User: What surface does this minibinder cover on its target, a type II toxin-antitoxin system VapC family toxin from Glycomyces?

Target sequence: MIYFDTSALMKLVVTEDETAALEAWLDGHPEQPWATSDLTRVELLRGVMRRQPMALLQAQQLITRMVRVPLSDGILLYAPTCQPPLLRSLDAIHLASVMEFRKEIDWMLVYDKRLLEVANLNGINVASPS

Starting binder: NNQEAKDILKAGGPDAKILRAVLESFLSFLLTLVNKLFDLKIRSRQEYAEEGTEESKTTYLFMKDVYETIKADYDEVMDVLSQ

Predicted structure:
Amino acid sequence: MIYFDTSALMKLVVTEDETAALEAWLDGHPEQPWATSDLTRVELLRGVMRRQPMALLQAQQLITRMVRVPLSDGILLYAPTCQPPLLRSLDAIHLASVMEFRKEIDWMLVYDKRLLEVANLNGINVASPS
Amino acid sequence: NNQEAKDILKAGGPDAKILRAVLESFLSFLLTLVNKLFDLKIRSRQEYAEEGTEESKTTYLFMKDVYETIKADYDEVMDVLSQ
């Protein structure tokens, strides 16, 4: 599966400088299902509401077609044990959500520098097409 | 600021109807998370009170922070819909 962080999904809903590169990269990886977390759903929908509210339906439709990692009790109770000293609580939940799927994840699309570094250190293949 | 979203909802019509439906769906989802996180916050607080370890303290403070963050998101969507 290709696992999307919030910043990657935002580029598919709202055109940004990296959108063309991201779409080209995805065209090169066509046979893999897309996945994300329920925390990413919150962050994306809040961000789209703030930036471009008329795109909210598109954002919701995108998320609905993806494999979603729920905010389970297991993930939420595990996340504080994975947190490095500078990792924010939500970044720890993002990492725990990725680690829940780690055997199924071929790629993680991530543009946030802190989360990218931590995911890579945990053996997750990361990409930030630009 | 959510002024564009509020202005669209006030103007009415097909765009407002679509936006309201999507925001109500989002609010419903946020409420499920708020309820789960509130439960985990209370449970982790009780565990910290019983055990008193640094680990149980860290877990409680983590759950409190996550709850407050998601509750703020819920309140923000409520504010947009309440205008």
């Amino acid at each position: 599966m290709i696992y999307f962080d919030t910043s990657a999904l935002m580029k598919l809903v709202v055109t940004e400088d990296e959108t063309a590169a991201l779409e080209a990269w995805l065209d090169g990886h066509p046979e893999q299902p897309w996945a994300t977390s329920d925390l990413t759903r919150v962050e994306l929908l809040r961000g789209v509401m703030r930036r471009q509210p008329m795109a909210l339906l598109q954002a919701q439709q995108l998320i609905t077609r993806m494999v979603r990692v729920p905010l389970s009790d297991g993930i939420l109770l595990y996340a504080p044990t994975c947190q490095p000293p500078l990792l924010r609580s939500l970044d720890a939940i993002h990492l725990a959500s990725v680690m829940e799927f780690r055997k199924e994840i071929d790629w993680m699309l991530v543009y946030d520098k802190r989360l990218l570094e931590v995911a890579n250190l945990n053996g997750i293949n990361v990409a930030s097409p630009s | 600021n959510n002024q564009e979203a509020k202005d669209i909802l006030k103007a009415g019509g097909p765009d407002a109807k679509i936006l309201r439906a999507v925001l109500e769906s989002f609010l419903s989802f946020l409420l499920t998370l708020v309820n789960k996180l509130f439960d985990l916050k209370i449970r982790s607080r009780q565990e910290y009170a019983e055990e008193g370890t640094e680990e149980s303290k860290t877990t409680y403070l983590f759950m409190k922070d996550v709850y407050e963050t998601i509750k703020a998101d819920y309140d923000e969507v409520m504010d947009v819909l309440s205008q």

Reply: It covers a mostly helical face, running from the target's Pro53, Met54 and Leu57, past Val42, Arg46 and Met49, to Leu76, Pro80 and Ile93. Binder helices 2 and 3 span most of it, with helix 1 at the Pro53 end. All structures and outcomes here reflect a computational view of the interface, not laboratory measurements. Each mutant is compared with the parent sequence, the best design so far.

User: What happens with L19M, F29H and F62H?

Reply: The mutant is inferior by the score. Binder Met19 loses the target's Leu56, and His29 retains Arg41 but loses Asp38 and Val42. His62 gives up target Ala79 while hydrogen bonding to Ser89 and the Leu76 backbone. Those bonds may not repay the lost packing, though no single mutation can be blamed.

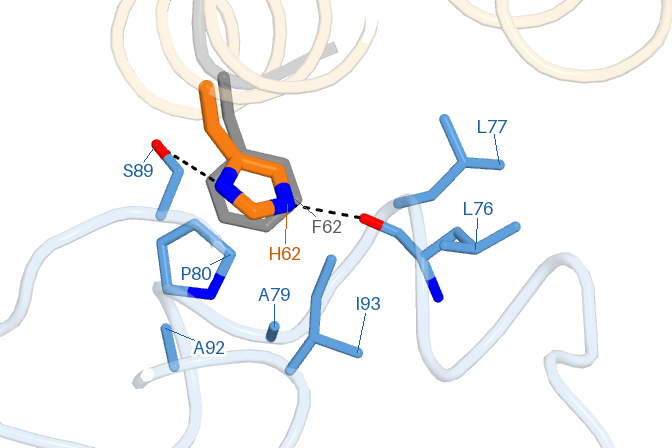
F62H is shown near target Leu76, Pro80, Ser89 and Ile93, with the old side chain gray, the new one orange and target residues blue. Each close-up shows one of several predicted models, with close polar atoms joined by dashes; some don't hold up in repeat predictions, and the text doesn't count them.

User: And F26Q, I70V and E76F?

Reply: The score is essentially unchanged, so the parent sequence stays. Binder Gln26 trades packing on target Val42 and Arg46 for a hydrogen bond to the Arg41 backbone. Val70 remains marginal, and binder Phe76 keeps target Met49 but forfeits the Arg50 salt bridge.

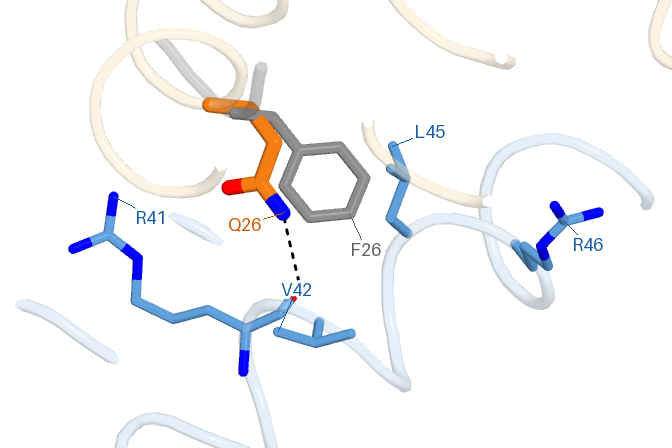
F26Q is shown with target Arg41, Val42, Leu45 and Arg46.

User: What about F26H, F29G and L37I?

Reply: This mutant is computed to be roughly neutral. Binder His26 still covers target Val42 and Leu45, Gly29 only grazes Arg41, and Ile37 keeps Leu76. Despite their broad contacts, neither phenylalanine appears indispensable.

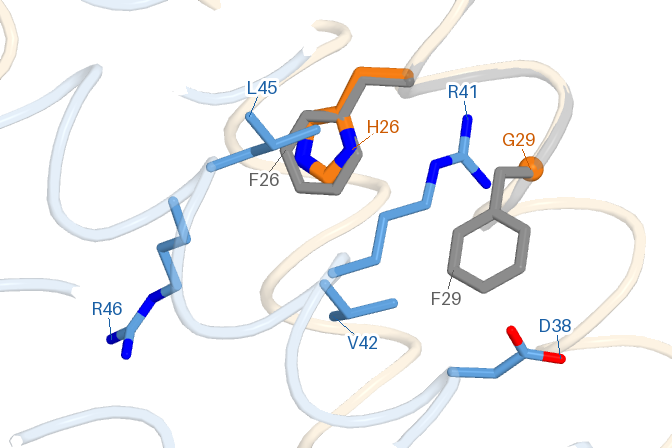
F26H and F29G are shown with target Asp38, Arg41, Val42, Leu45 and Arg46.

User: How do V22D, F29H and E76H fare?

Reply: They are computed to be strongly unfavorable, and no reliable binding pose emerges. Binder Val22 normally rests against target Leu56, Leu57 and Gln60, where burying a carboxylate could be costly. The other mutations may contribute too.

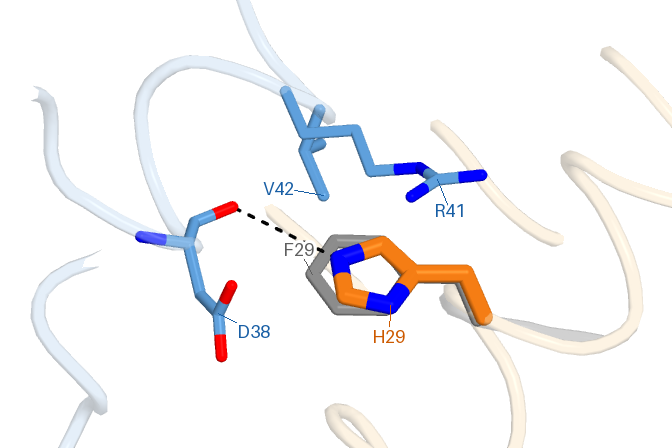
F29H is shown with target Asp38, Arg41 and Val42.

User: What does I70F do alone?

Reply: It makes no real difference to the score. Binder Ile70 only brushes target Leu39 and Val42, while the larger ring packs against Leu39 and Leu71. There seems to be room, but filling it earns nothing, and the mutation is not kept.

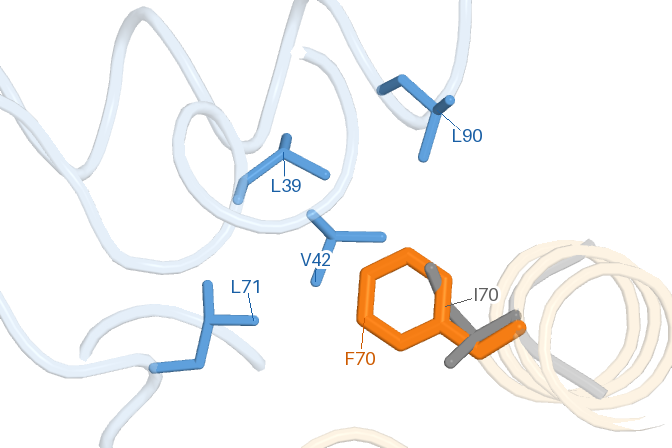
I70F is shown with target Leu39, Val42, Leu71 and Leu90.

User: And L23N?

Reply: L23N is computed to be unfavorable. Binder Leu23 lies against target Met49 and Leu56, whereas asparagine reaches only Met49, and the nearby hydrogen bond from binder Ser25 to target Gln60 disappears. A polar amide probably suits this greasy patch poorly.

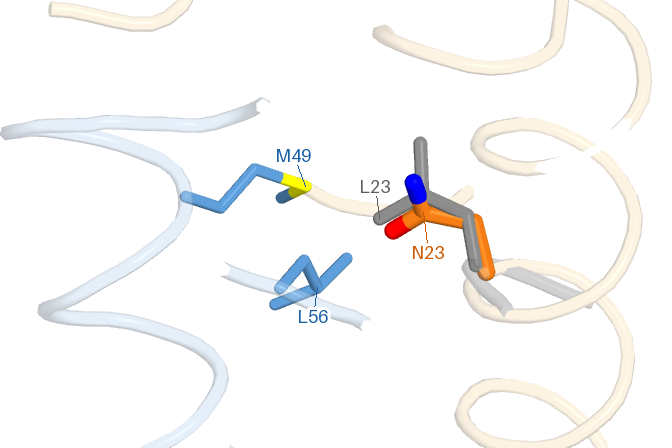
L23N is shown with target Met49 and Leu56.

User: What comes of D15K, K36Y and V77L?

Reply: The combination is inferior by the score, and the binder adopts a different pose. Previously, binder Asp15 touched target Met54, Lys36 paired with target Asp73, and Val77 met Met49. None of their replacements holds a steady contact. Losing the salt bridge may matter, but its effect is not isolated.

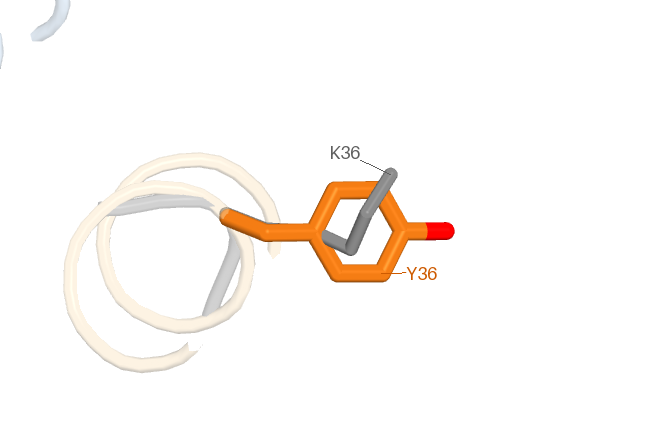
K36Y is shown with the old binder overlaid on the new pose and no target residue near enough to draw.

User: What about M63I?

Reply: M63I is computed to be favorable, and this mutant becomes the parent sequence. In helix 3, methionine touches target Leu76 and Leu77, while isoleucine keeps just Leu76. Binder Phe62 gains target Ala92, and Lys36 moves from Leu76 to Ser72. The more compact side chain may let its neighbors settle better.

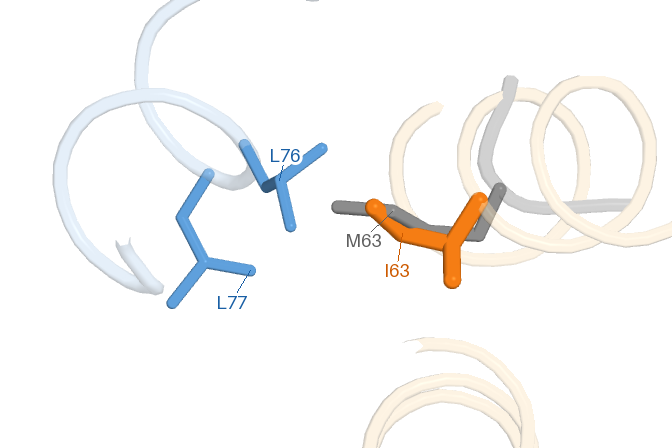
M63I is shown with target Leu76 and Leu77.

User: And F62W next door?

Reply: By the score it is far inferior. Tryptophan keeps most of the phenylalanine's contacts and hydrogen bonds to the target's Leu76 backbone. However, it loses Ala92, and binder Asp65 loses its hydrogen bond to target Ser89. Together with the histidine mutant, this suggests that fit in this pocket matters more than an added bond.

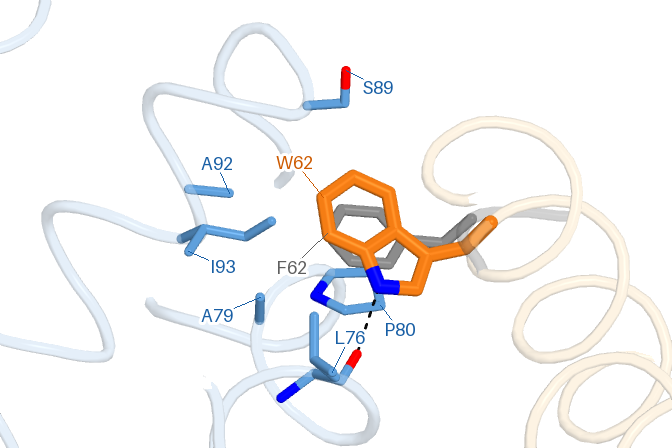
F62W is shown with target Leu76, Ala79, Pro80, Ser89, Ala92 and Ile93.

User: How about L23Y, K36S and V80I?

Reply: Together they are computed to be highly unfavorable. The pose shifts, and none of the new residues makes a lasting contact. Binder position 23 loses target Met49 and Leu56, position 36 loses Ser72 and Asp73, and position 80 was already peripheral. Tyrosine may be too bulky for leucine's place, and serine cannot form lysine's salt bridge.

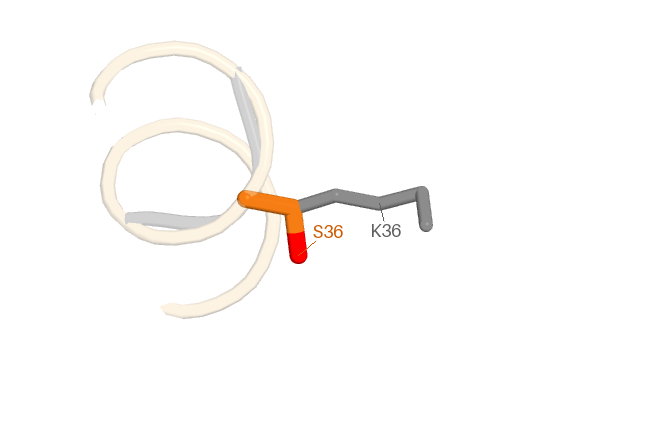
K36S is shown with the old binder overlaid on the new pose and no target residue within drawing range.

User: What happens with F29L, I70F and M78E?

Reply: This mutant is markedly inferior by the score. Binder Leu29 retains target Arg41 and Val42 but loses Asp38, Phe70 again reaches Leu39 and Leu71, and position 78 stays off the interface. I70F was neutral on the earlier parent sequence, which casts suspicion on the other two, but the contacts do not explain so large a drop.

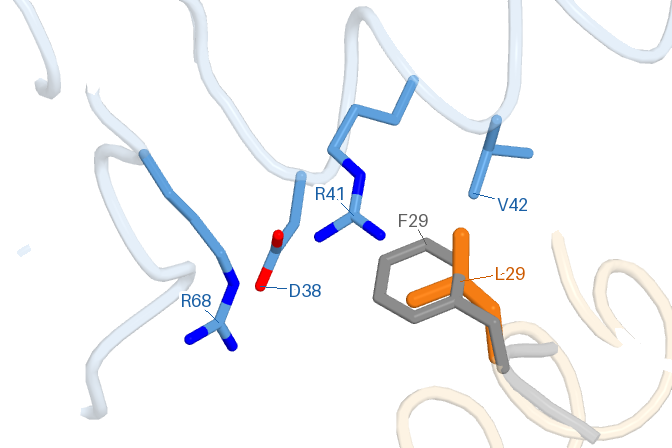
F29L is shown with target Asp38, Arg41, Val42 and Arg68.

User: And F29R, F62L and I63K?

Reply: The set is computed to be very unfavorable. The binder sits differently, with all three positions losing steady contact. Binder Arg29 would bring positive charge toward target Arg41, Lys63 would put charge against Leu76, and Leu62 might underfill the pocket by Ile93. Any of these could unseat it.

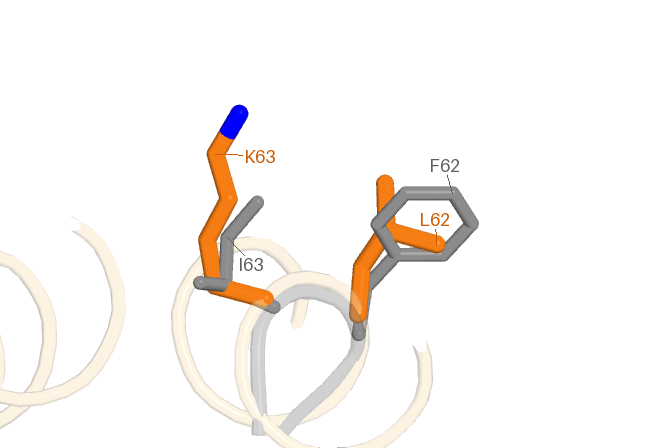
F62L and I63K are shown with the old binder overlaid on the new pose and no target residue close enough to draw.

User: What do N1S, K10R and D15A do?

Reply: They leave the mutant far inferior by the score. Binder Ser1 gains a backbone hydrogen bond with target Arg50, position 10 still makes no steady contact, and Ala15 keeps Met54. Binder Ile8 loses target Pro53 and Ser25 loses Gln60, so this end may be seated less well.

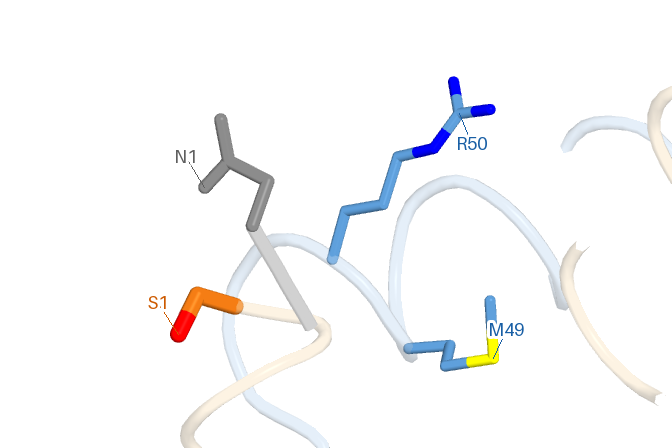
N1S is shown near target Met49 and Arg50, with the old binder overlaid on the new pose.

User: How do E4A, F29L and L33I compare?

Reply: They are computed to be strongly unfavorable. Binder Ala4 still touches target Pro53, Ile33 still touches Leu71, and Leu29 again loses Asp38. That loss alone is a weak explanation, since the mutant with glycine at 29 held level.

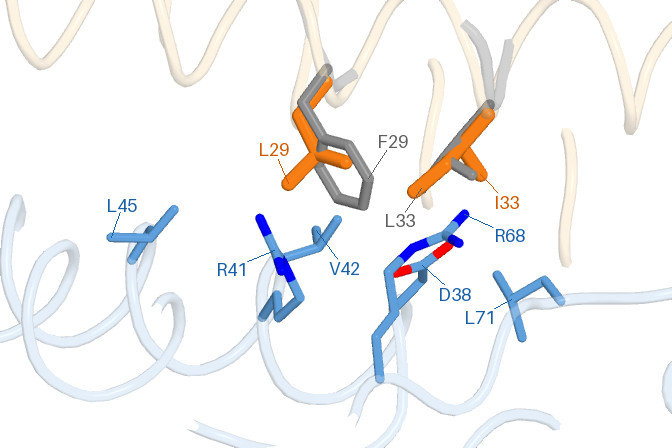
F29L and L33I are shown with target Asp38, Arg41, Val42 and Leu71.

User: What about I63L?

Reply: The score is about level, so isoleucine stays. Leucine packs on target Leu76 just as isoleucine does, while binder Leu40 gains target Asp73 and Lys36 loses Ser72. Either branched hydrocarbon appears to suit the position.

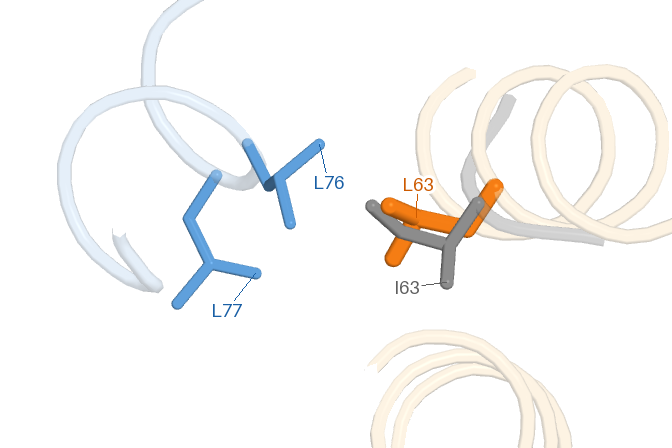
I63L is shown with target Leu76 and Leu77.

User: And E4F?

Reply: This single mutation is computed to be severely unfavorable. Both side chains pack on target Pro53, so the contacts do not explain it. Glutamate may complement the positive charge of nearby target Arg50 and Arg51, which would also fit the poor showing of the mutant containing E4A.

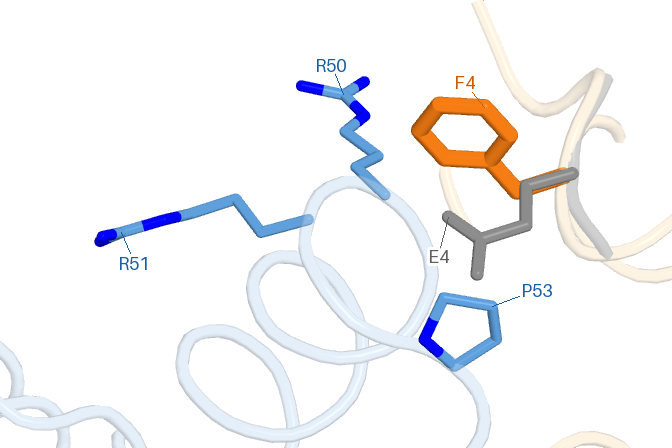
E4F is shown with target Arg50, Arg51 and Pro53.

User: What happens with I18E, L40H and T59P?

Reply: The mutant is superior by the score and becomes the parent sequence. Binder Glu18 keeps target Leu57, and Pro59 only skims Pro80. His40 gives up target Leu77, retains Leu76 and hydrogen bonds to Asp73. Binder Arg43 loses its salt bridge to that aspartate, while Lys36 gains a hydrogen bond to the target's Leu71 backbone. Histidine plausibly suits this boundary between acidic and hydrophobic surface, but the credit belongs to the set.

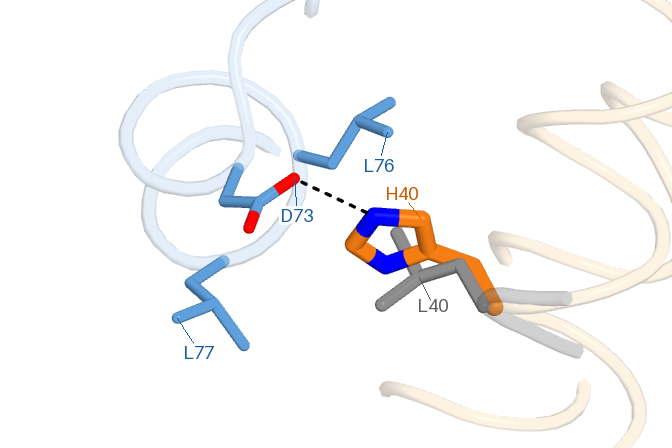
L40H is shown with target Asp73, Leu76 and Leu77.

User: Which design is best overall?

Reply: It is the one carrying I18E, L40H, T59P and M63I, which is far superior to the start by the score and has a confidently predicted interface.

Final binder: NNQEAKDILKAGGPDAKELRAVLESFLSFLLTLVNKLFDHKIRSRQEYAEEGTEESKTPYLFIKDVYETIKADYDEVMDVLSQ

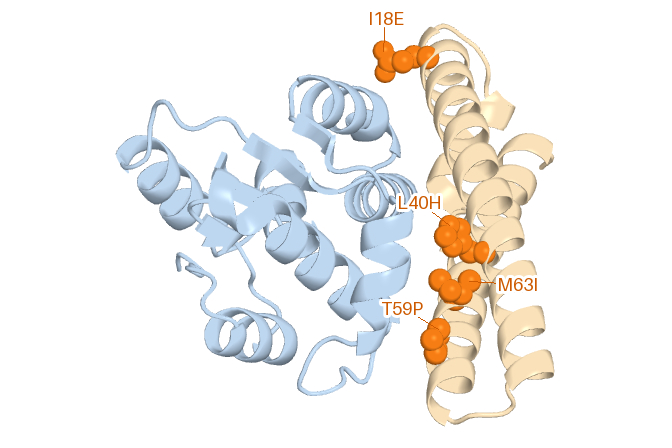
The whole final complex is shown with the target pale blue, the binder pale orange and side chains that differ from the start as orange spheres.

User: What does this target want from a binder?

Reply: The predictions favor phenylalanine at binder position 62, in the pocket formed by target Ala79, Pro80, Ser89, Ala92 and Ile93, with isoleucine or leucine at 63 against target Leu76. They also favor leucine at binder position 23, against target Met49 and Leu56, and glutamate at 4, beside target Pro53. Mutations made in combination give weaker support for binder Val22 on the Leu56 and Leu57 patch, and for binder Lys36 and His40 as partners of target Asp73.

Binder positions 26 and 70 appear tolerant. Position 29 is ambiguous, since glycine passes in one combination while every mutant with leucine, histidine or arginine there falls behind. The predictions argue against tryptophan at 62, asparagine at 23 and phenylalanine at 4, and less directly against charges at 22 and 63. Throughout, they favor side chains that fit the hydrophobic patches over ones that simply add contacts.